# Reshaping a minibinder against a DUF403 domain-containing protein

The starting design is a 71-residue minibinder with three helices. It lays the first and third against a mostly helical face of its target, a DUF403 domain-containing protein from a Rhodospirillaceae bacterium.

Target sequence: MSFDKFCPYLNELENLTQEIRQAPEFSMHASGLSRDELLARFELSRTLINLLHFATIHLMRANAEDYDTESQNWILTSIDRAADDVRGRARQEKTASVKKLADRSLGLISRLIDDLQTAAA

Starting binder: MSEEVKEILRKIASLVYKLVLIPNPTDKQKQEVIKEIEKAIEEVKKASDSEEEKTFVIRLLELAIRLIRLL

In silico complex, binder last:
Amino acid sequence: MSFDKFCPYLNELENLTQEIRQAPEFSMHASGLSRDELLARFELSRTLINLLHFATIHLMRANAEDYDTESQNWILTSIDRAADDVRGRARQEKTASVKKLADRSLGLISRLIDDLQTAAA
Amino acid sequence: MSEEVKEILRKIASLVYKLVLIPNPTDKQKQEVIKEIEKAIEEVKKASDSEEEKTFVIRLLELAIRLIRLL
């Protein structure tokens, strides 16, 4: 594993996740967002945080050559499940701003997964 | 990458994995793992690996800390 595997999409996805979270730091009424929009943003950010954690764990283990089949399957499955959750949110989301955020997240996630699968091979 | 740094990554990956599985980790649980990662960063700085490899590992460990704070 090399320096090139510290994927720039990790940094971009972290930045996007923080952008998604900033509005929920205020009360629903103070933010000017609907309750449904605030909840959708919170849930999207939580899914992205989990995905980022599993990607980080995967990179640590790949660079340490610490692959047992069971642990690897759990981590990769967790990343795939989080990505599927974001895909579902992007298709079903009725709030335009949240849909745009989910779509941006998908673009970064797709590239991140490609990099992680290459590292795993 | 030296075996010393690989063992550091194995330890930290295990700690982070266990923490992420906790549904509502307490601030104490998060801080305990953050302290271990901070200690690991200092150990990586002292390792014999190239500066390029050490920089990559430190950046990854620093990302792990930032993500734990978001839990």
């Amino acid at each position: 594993m090399s320096f090139d595997k510290f994927c720039p999409y990790l940094n971009e996805l972290e930045n996007l996740t923080q952008e998604i979270r900033q509005a929920p730091e205020f009360s629903m009424h103070a933010s000017g967002l609907s309750r449904d929009e605030l909840l959708a943003r919170f849930e999207l950010s939580r899914t992205l945080i989990n995905l980022l954690h599993f990607a980080t764990i995967h990179l640590m283990r790949a660079n340490a050559e610490d692959y047992d089949t069971e642990s690897q399957n759990w981590i990769l499955t967790s990343i795939d499940r989080a990505a599927d959750d974001v895909r579902g949110r992007a298709r079903q989301e009725k709030t335009a701003s949240v849909k745009k955020l989910a779509d941006r997240s998908l673009g970064l996630i797709s590239r991140l997964i490609d990099d992680l699968q290459t590292a795993a091979a | 990458m030296s075996e010393e740094v690989k063992e550091i990554l194995r330890k930290i990956a295990s700690l982070v994995y266990k923490l992420v599985l906790i549904p509502n980790p307490t601030d104490k649980q998060k801080q305990e793992v953050i302290k271990e990662i901070e200690k690991a960063i200092e150990e990586v700085k002292k390792a014999s690996d190239s500066e390029e490899e050490k920089t990559f590992v430190i950046r990854l460990l620093e990302l792990a800390i930032r993500l734990i704070r978001l839990l």

The binder's first helix covers the target's Ile57, Met60 and Ala64, while its third stretches from the target's Phe3 to Arg21 and Ile49, presenting a row of leucines. Every structure and outcome here is a computed prediction, untested by experiment.

Each mutant is made from the best design so far, the incumbent, and compared with it. Mutations carry forward only when a mutant takes its place. Mutated residues are always the binder's, and the partners they touch are the target's.

1. What happens with Ala13 to Asp and Leu70 to Gln? Ala13 rests on the target's Met60, and Leu70 on Arg21 and Ile49. The predicted effect is strongly negative. Asp13 gains a salt bridge to Arg61 and Gln70 a hydrogen bond to Thr17, but these may not repay the cost of stripping water from polar groups.

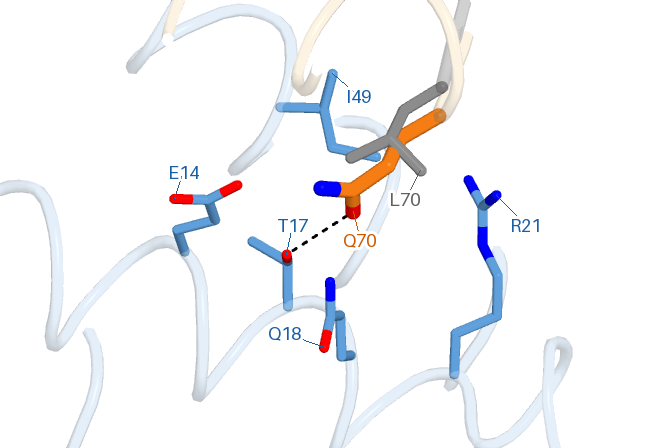
Leu70 to Gln near the target's Thr17, Arg21 and Ile49, with the old side chain gray, the new one orange and target residues blue. The close-ups each come from a single predicted structure, whose polar contacts are dashed; the text follows the consensus of the predictions, so the two can differ.

2. How do Ile12 to Thr and Phe56 to Gly fare? Ile12 touches Met60, while Phe56 meets Phe3 and Asn63. Predicted binding is about the same. Thr12 still reaches Met60, and the binder's Met1 and Val57 pick up the target's Phe3, perhaps compensating for the missing ring.

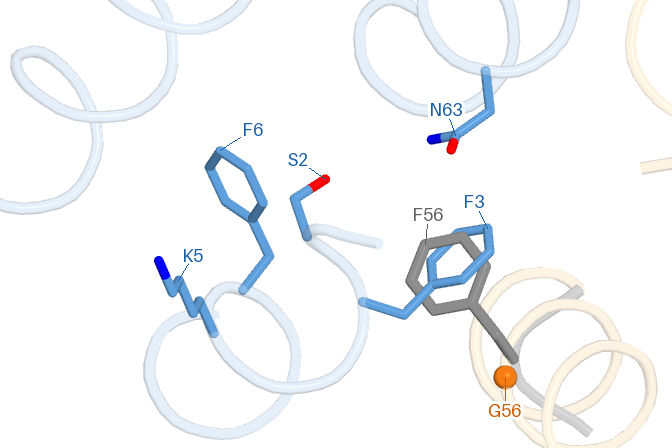
Phe56 to Gly beside the target's Phe3 and Asn63.

3. What about Arg10 to Tyr, Phe56 to Ser, Leu60 to Ser and Ile68 to Tyr? Arg10 hydrogen-bonds to Ala64's backbone, Phe56 meets Phe3, Leu60 lies against Thr56, Leu59 and Met60, and Ile68 grazes His53. This mutant is expected to be a much weaker binder. It cannot be placed reliably, so its contacts are unknown. Losing Leu60's hydrophobic surface is one plausible cause.

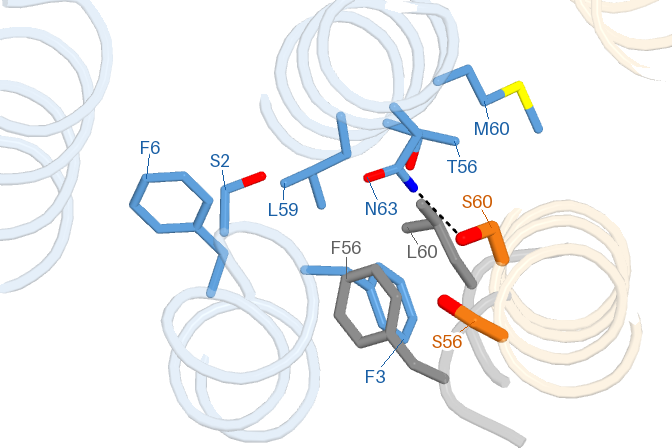
Leu60 to Ser and Phe56 to Ser near the target's Phe3, Leu59 and Met60.

4. What follows from Met1 to His, Ile12 to Met, Ala13 to Phe and Glu52 to Ile? Met1 touches Asn63, Ile12 and Ala13 share Met60, and Glu52 has no lasting partner. The set is predicted to destabilize the complex greatly. His1 hydrogen-bonds to Asn63 and Phe13 extends to Arg61 and Asp66, but Met12 nearly loses Met60. The ring may crowd a close approach between helices.

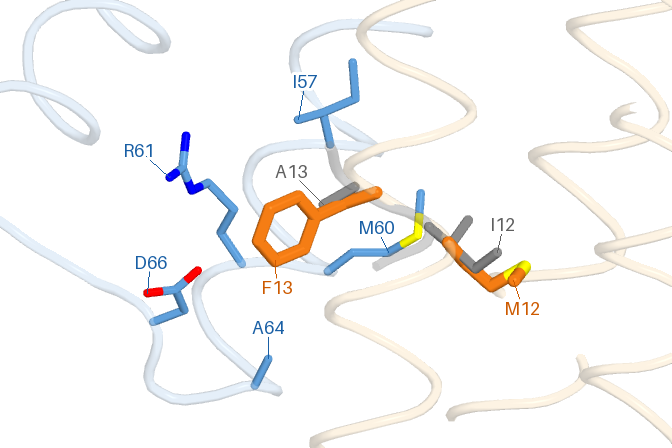
Ala13 to Phe and Ile12 to Met around the target's Met60 and Arg61.

5. How does the design take Lys6 to Tyr and Phe56 to Leu? Lys6 forms a salt bridge with Glu65, and Phe56 contacts Phe3 and Asn63. The mutant is predicted to bind far more weakly. The binder shifts, Leu56 meets Asp4, and the binder's Arg10 loses its hydrogen bond. Since glycine was tolerated at position 56, the lost lysine is the likelier cause.

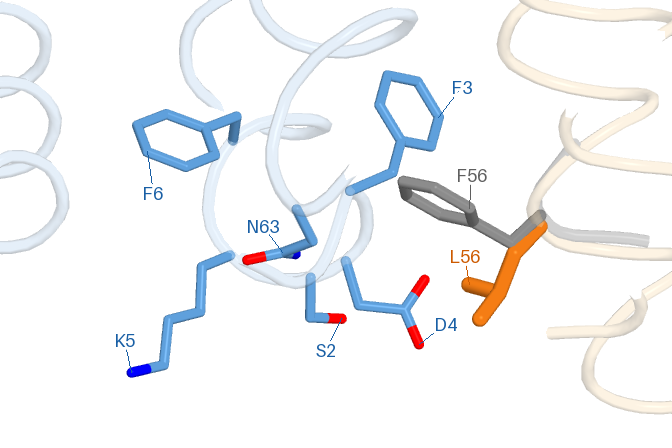
Phe56 to Leu near the target's Phe3, Asp4 and Asn63.

6. What does trimming Leu61 to Ala and Leu71 to Ala do? Leu61 only brushes Met60, and the terminal Leu71 leans on His53. The predicted effect is positive, making this the incumbent. Ala71 makes a backbone hydrogen bond with Arg21, while the binder's Leu9, Val16 and Tyr17 gain contacts with Ala64, His53 and Trp74, respectively. Less bulk may let the first helix settle.

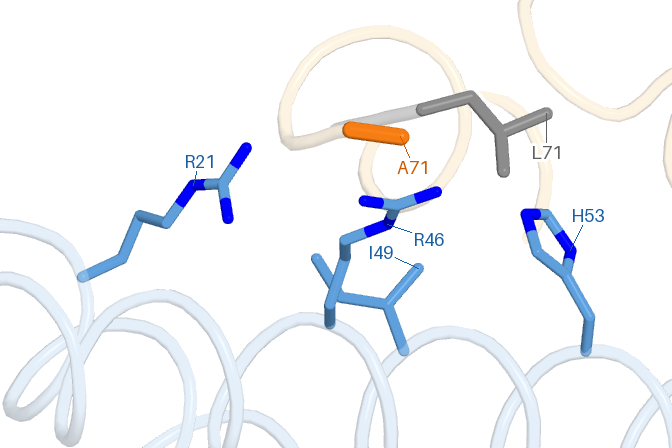
Leu71 to Ala near the target's Arg21 and His53.

7. Where do Lys6 to Ile and Tyr17 to Asp lead? Lys6 pairs with Glu65, and Tyr17 sits among Phe54, Ile57 and Trp74. A weaker binder is expected. Asp17 forms a salt bridge with Arg61, apparently too little to replace both the aromatic packing and the lysine's charge pair.

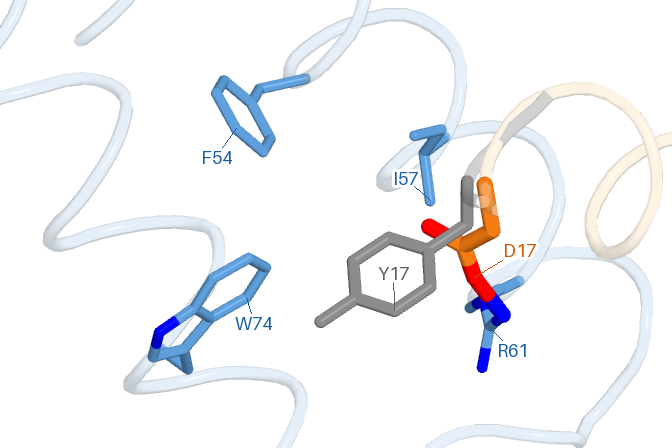
Tyr17 to Asp among the target's Phe54, Ile57, Arg61 and Trp74.

8. What comes of Ala13 to Ile, Tyr17 to Phe, Thr55 to Asp and Leu70 to Ser? Ala13 touches Met60 and Arg61, Tyr17 hydrogen-bonds to Trp74, Thr55 has no regular partner, and Leu70 covers Arg21 and Ile49. The predicted effect is sharply negative. Ile13 keeps its neighbors, Phe17 loses the hydrogen bond, and Ser70 trades packing for a bond to Gln18. Uncovering Ile49 may contribute.

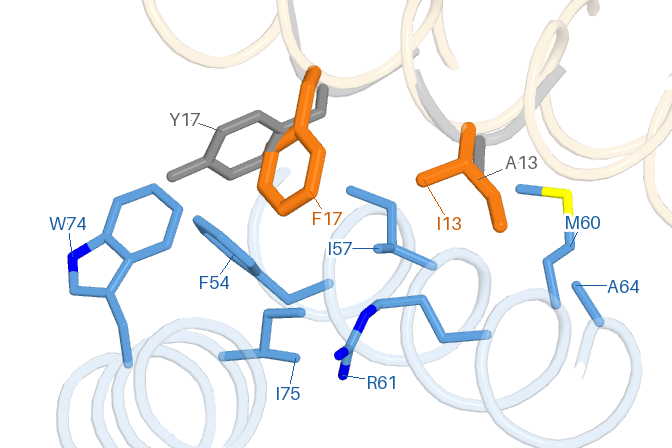
Tyr17 to Phe and Ala13 to Ile near the target's Ile57, Met60 and Trp74.

9. How about Lys6 to Tyr with Leu70 to Met? The old residues hold opposite ends of the site, at Glu65 and at Arg21 and Ile49. Much weaker binding is predicted. No dependable arrangement emerges, so contacts cannot explain the loss.

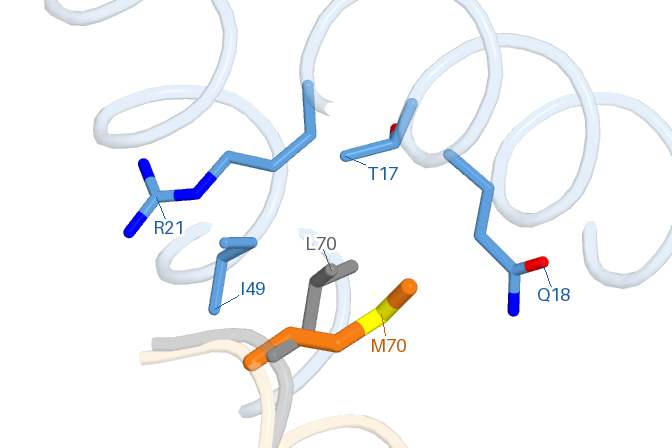
Leu70 to Met, laid onto the earlier design's pose, near the target's Arg21 and Ile49.

10. What do the charges of Leu63 to Arg and Leu70 to Asp bring? Leu63 lies against Leu10 and Glu14, and Leu70 against Arg21 and Ile49. The pair is predicted to destabilize the complex. Arg63 bonds to Asn11 and Glu14, and Asp70 to Gln18, but position 70 stops covering Ile49. The new polar links seem worth less than the packing surrendered.

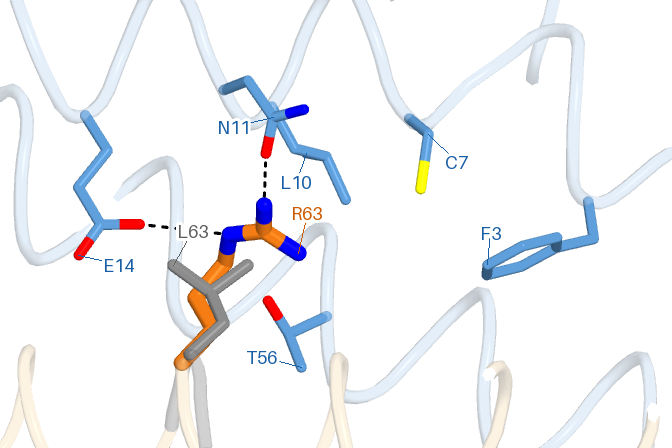
Leu63 to Arg beside the target's Leu10, Asn11 and Glu14.

11. What results from Arg10 to Lys and Glu52 to Lys? Arg10 hydrogen-bonds to the target's backbone at Ala64, and Glu52 at the target's Met1. The predicted effect is neutral. Both bonds vanish, yet Lys10 still lies along Ala64 and Asp66, suggesting that neither bond is essential.

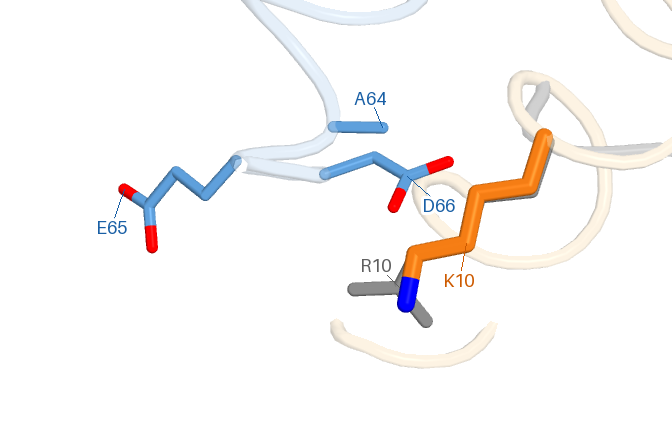
Arg10 to Lys by the target's Ala64, Glu65 and Asp66.

12. How do Ala61 to Ile and Leu67 to Val compare with the incumbent? Ala61 skims Met60, and Leu67 rests on Leu52 and His53. The mutant is predicted to bind more weakly. Val67 keeps both partners and Ile61 finds none, while the binder's Leu9 and Val16 lose contacts. These beta-branched replacements suit helices less well and may disturb the fit.

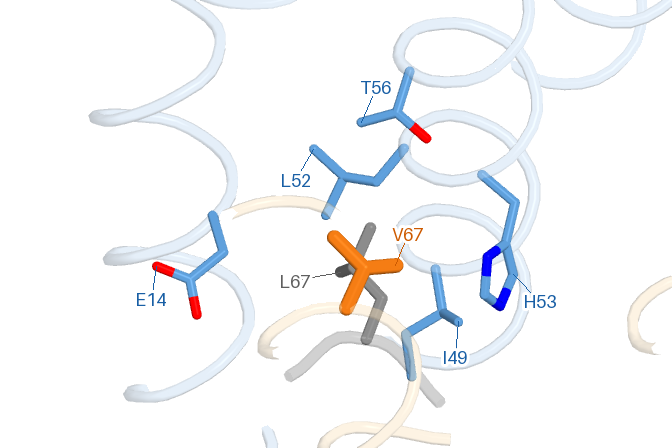
Leu67 to Val against the target's Leu52 and His53.

13. What is the effect of Arg10 to Thr, Glu52 to Arg, Arg59 to His and Leu60 to Tyr? Arg10 and Glu52 bond to the target's backbone, Arg59 pairs with Asp4, and Leu60 touches Phe3, Leu59 and Met60. A far weaker binder is expected. Thr10 hardly reaches the target, His59 lacks the salt bridge, and Tyr60 keeps its neighbors but may be too large or polar for them.

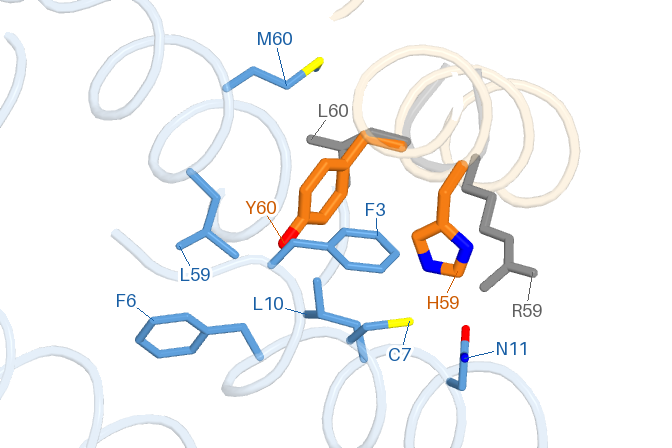
Leu60 to Tyr and Arg59 to His near the target's Phe3, Leu59 and Met60.

14. What about Ala13 to Ser and Arg66 to Asn? Ala13 contacts Met60 and Arg61, and Arg66 forms a salt bridge with Glu14. This mutant is predicted to bind more tightly and becomes the incumbent. Ser13 stays on Met60, Asn66 merely grazes Thr17, and the binder's Tyr17 moves toward Ile75 as its Val20 takes up Ile57. That repacking may help, though the contacts offer no clear explanation.

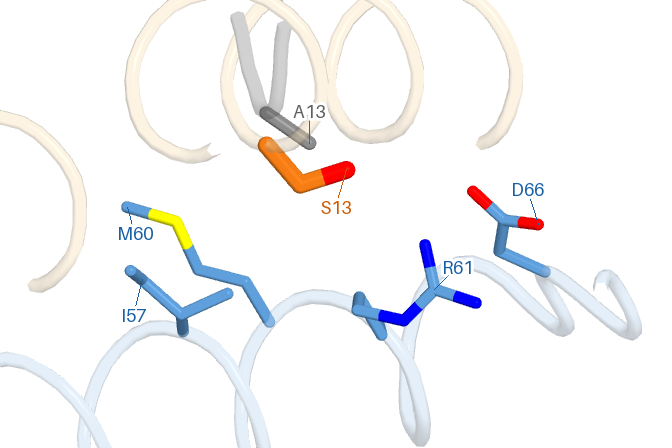
Ala13 to Ser beside the target's Met60 and Arg61.

15. How do Met1 to Pro and Ser13 to Ala play out? Met1 now touches Phe3, and Ser13 touches Met60. The predicted effect is negative. Both replacements keep those partners, but the binder's Val20 yields Ile57 to its Tyr17. Partly undoing the repacking may matter, although proline could also be responsible.

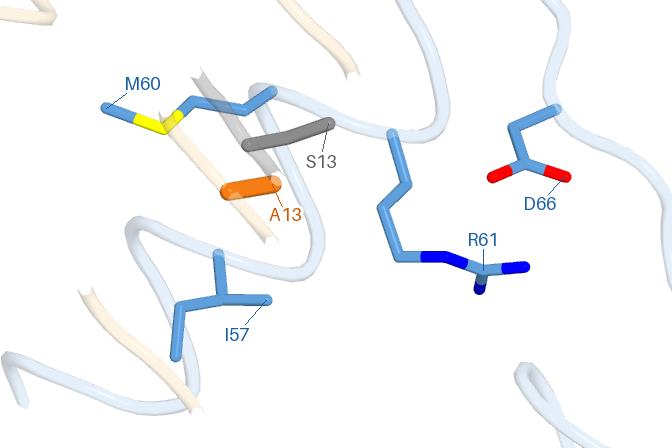
Ser13 to Ala near the target's Ile57 and Met60.

16. What happens with Leu21 to Lys, Glu32 to Lys, Glu53 to Met and Ala64 to Asn? Leu21 touches Trp74, Glu32 has no steady partner, Glu53 meets Phe3, and the binder's Ala64 brushes His53 and Met60. Together they are predicted to stabilize the complex, and all pass into the new incumbent. Lys21 and Met53 keep their partners, while Asn64 hydrogen-bonds to His53 and rests on Met60. That bond is a plausible contributor, though not isolated.

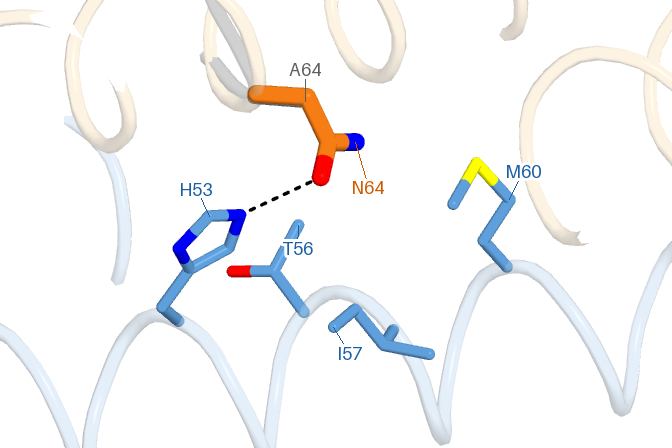
Ala64 to Asn near the target's His53 and Met60.

17. Where do Ser13 to Ala, Glu52 to Lys, Met53 to Glu and Asn66 to Asp leave things? Ser13 touches Met60, Glu52 and Met53 touch Phe3, and Asn66 skims Gln18. Expected binding is essentially unchanged. Asp66 hydrogen-bonds to Gln18 and the others keep their partners, suggesting that neither Ser13 nor Met53 is indispensable.

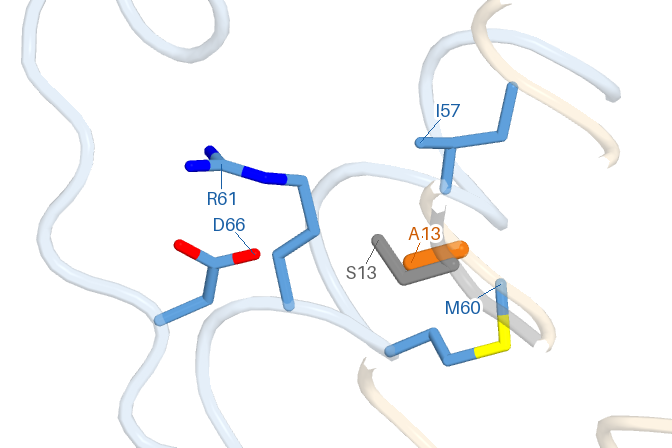
Ser13 to Ala beside the target's Met60 and Arg61.

18. What do Tyr17 to His and Glu52 to Arg do? Tyr17 lies against Ser71, Trp74 and Ile75, and Glu52 against Phe3. Predicted affinity holds level. His17 loses Ile75 but keeps the others, and Arg52 adds a salt bridge to Asp4. A smaller ring may suffice, or the mutations may offset each other.

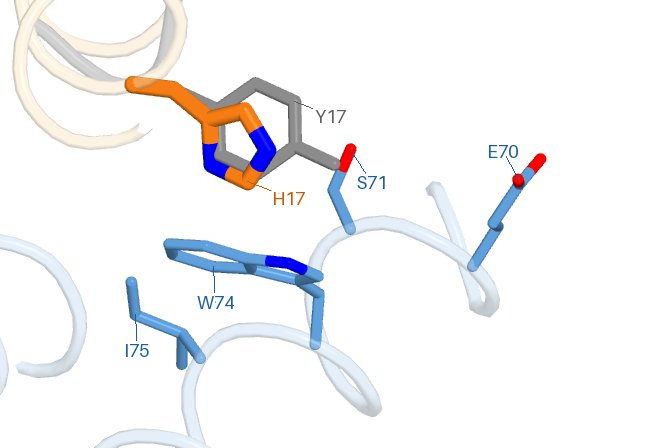
Tyr17 to His near the target's Ser71, Trp74 and Ile75.

19. How do Lys6 to Leu and Leu70 to Met fare? Lys6 pairs with Glu65, and Leu70 covers Arg21 and Ile49. The predicted effect is strongly negative. Met70 retains both partners, whereas Leu6 touches Ala64 and cannot form the salt bridge. That points toward the lost charge, without clearing methionine.

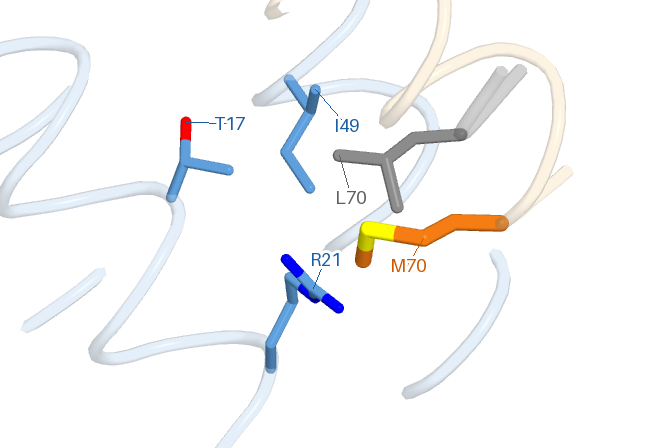
Leu70 to Met by the target's Thr17, Arg21 and Ile49.

The best design is mutant 16, which is predicted to bind far more tightly than the start. It carries Ala13 to Ser, Leu21 to Lys, Glu32 to Lys, Glu53 to Met, Leu61 to Ala, Ala64 to Asn, Arg66 to Asn and Leu71 to Ala.

Final binder: MSEEVKEILRKISSLVYKLVKIPNPTDKQKQKVIKEIEKAIEEVKKASDSEEMKTFVIRLAELNINLIRLA

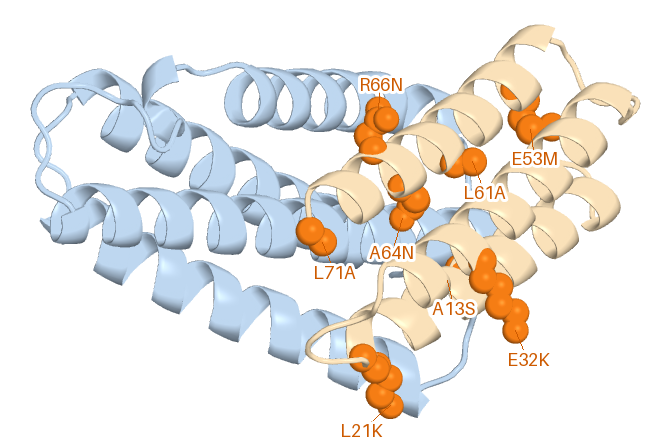
The final complex, with the target pale blue, the binder pale orange and side chains that differ from the start as orange spheres.

Because mutations always came in groups, this target's preferences are inferences. On the binder's third helix, the predictions favor leucines at 60, 63, 67 and 70, covering the target from Leu10 and Leu59 to Ile49 and Arg21. They also favor small residues at binder positions 61 and 71, and an asparagine at 64 that can hydrogen-bond to the target's His53.

On the first helix, they favor Lys6 opposite the target's Glu65, alanine or serine at 13 against Met60, and a ring at 17 beside Trp74. The binder's Leu9, Val16 and Val20, never varied, supply further hydrophobic contact, while its positions 52 and 66 appear flexible about charge. The changes to avoid are replacing the binder's Lys6, Leu60 or Leu70, or putting anything larger than serine at 13. Every mutant that did so is predicted to bind more weakly, even when it gains hydrogen bonds or salt bridges.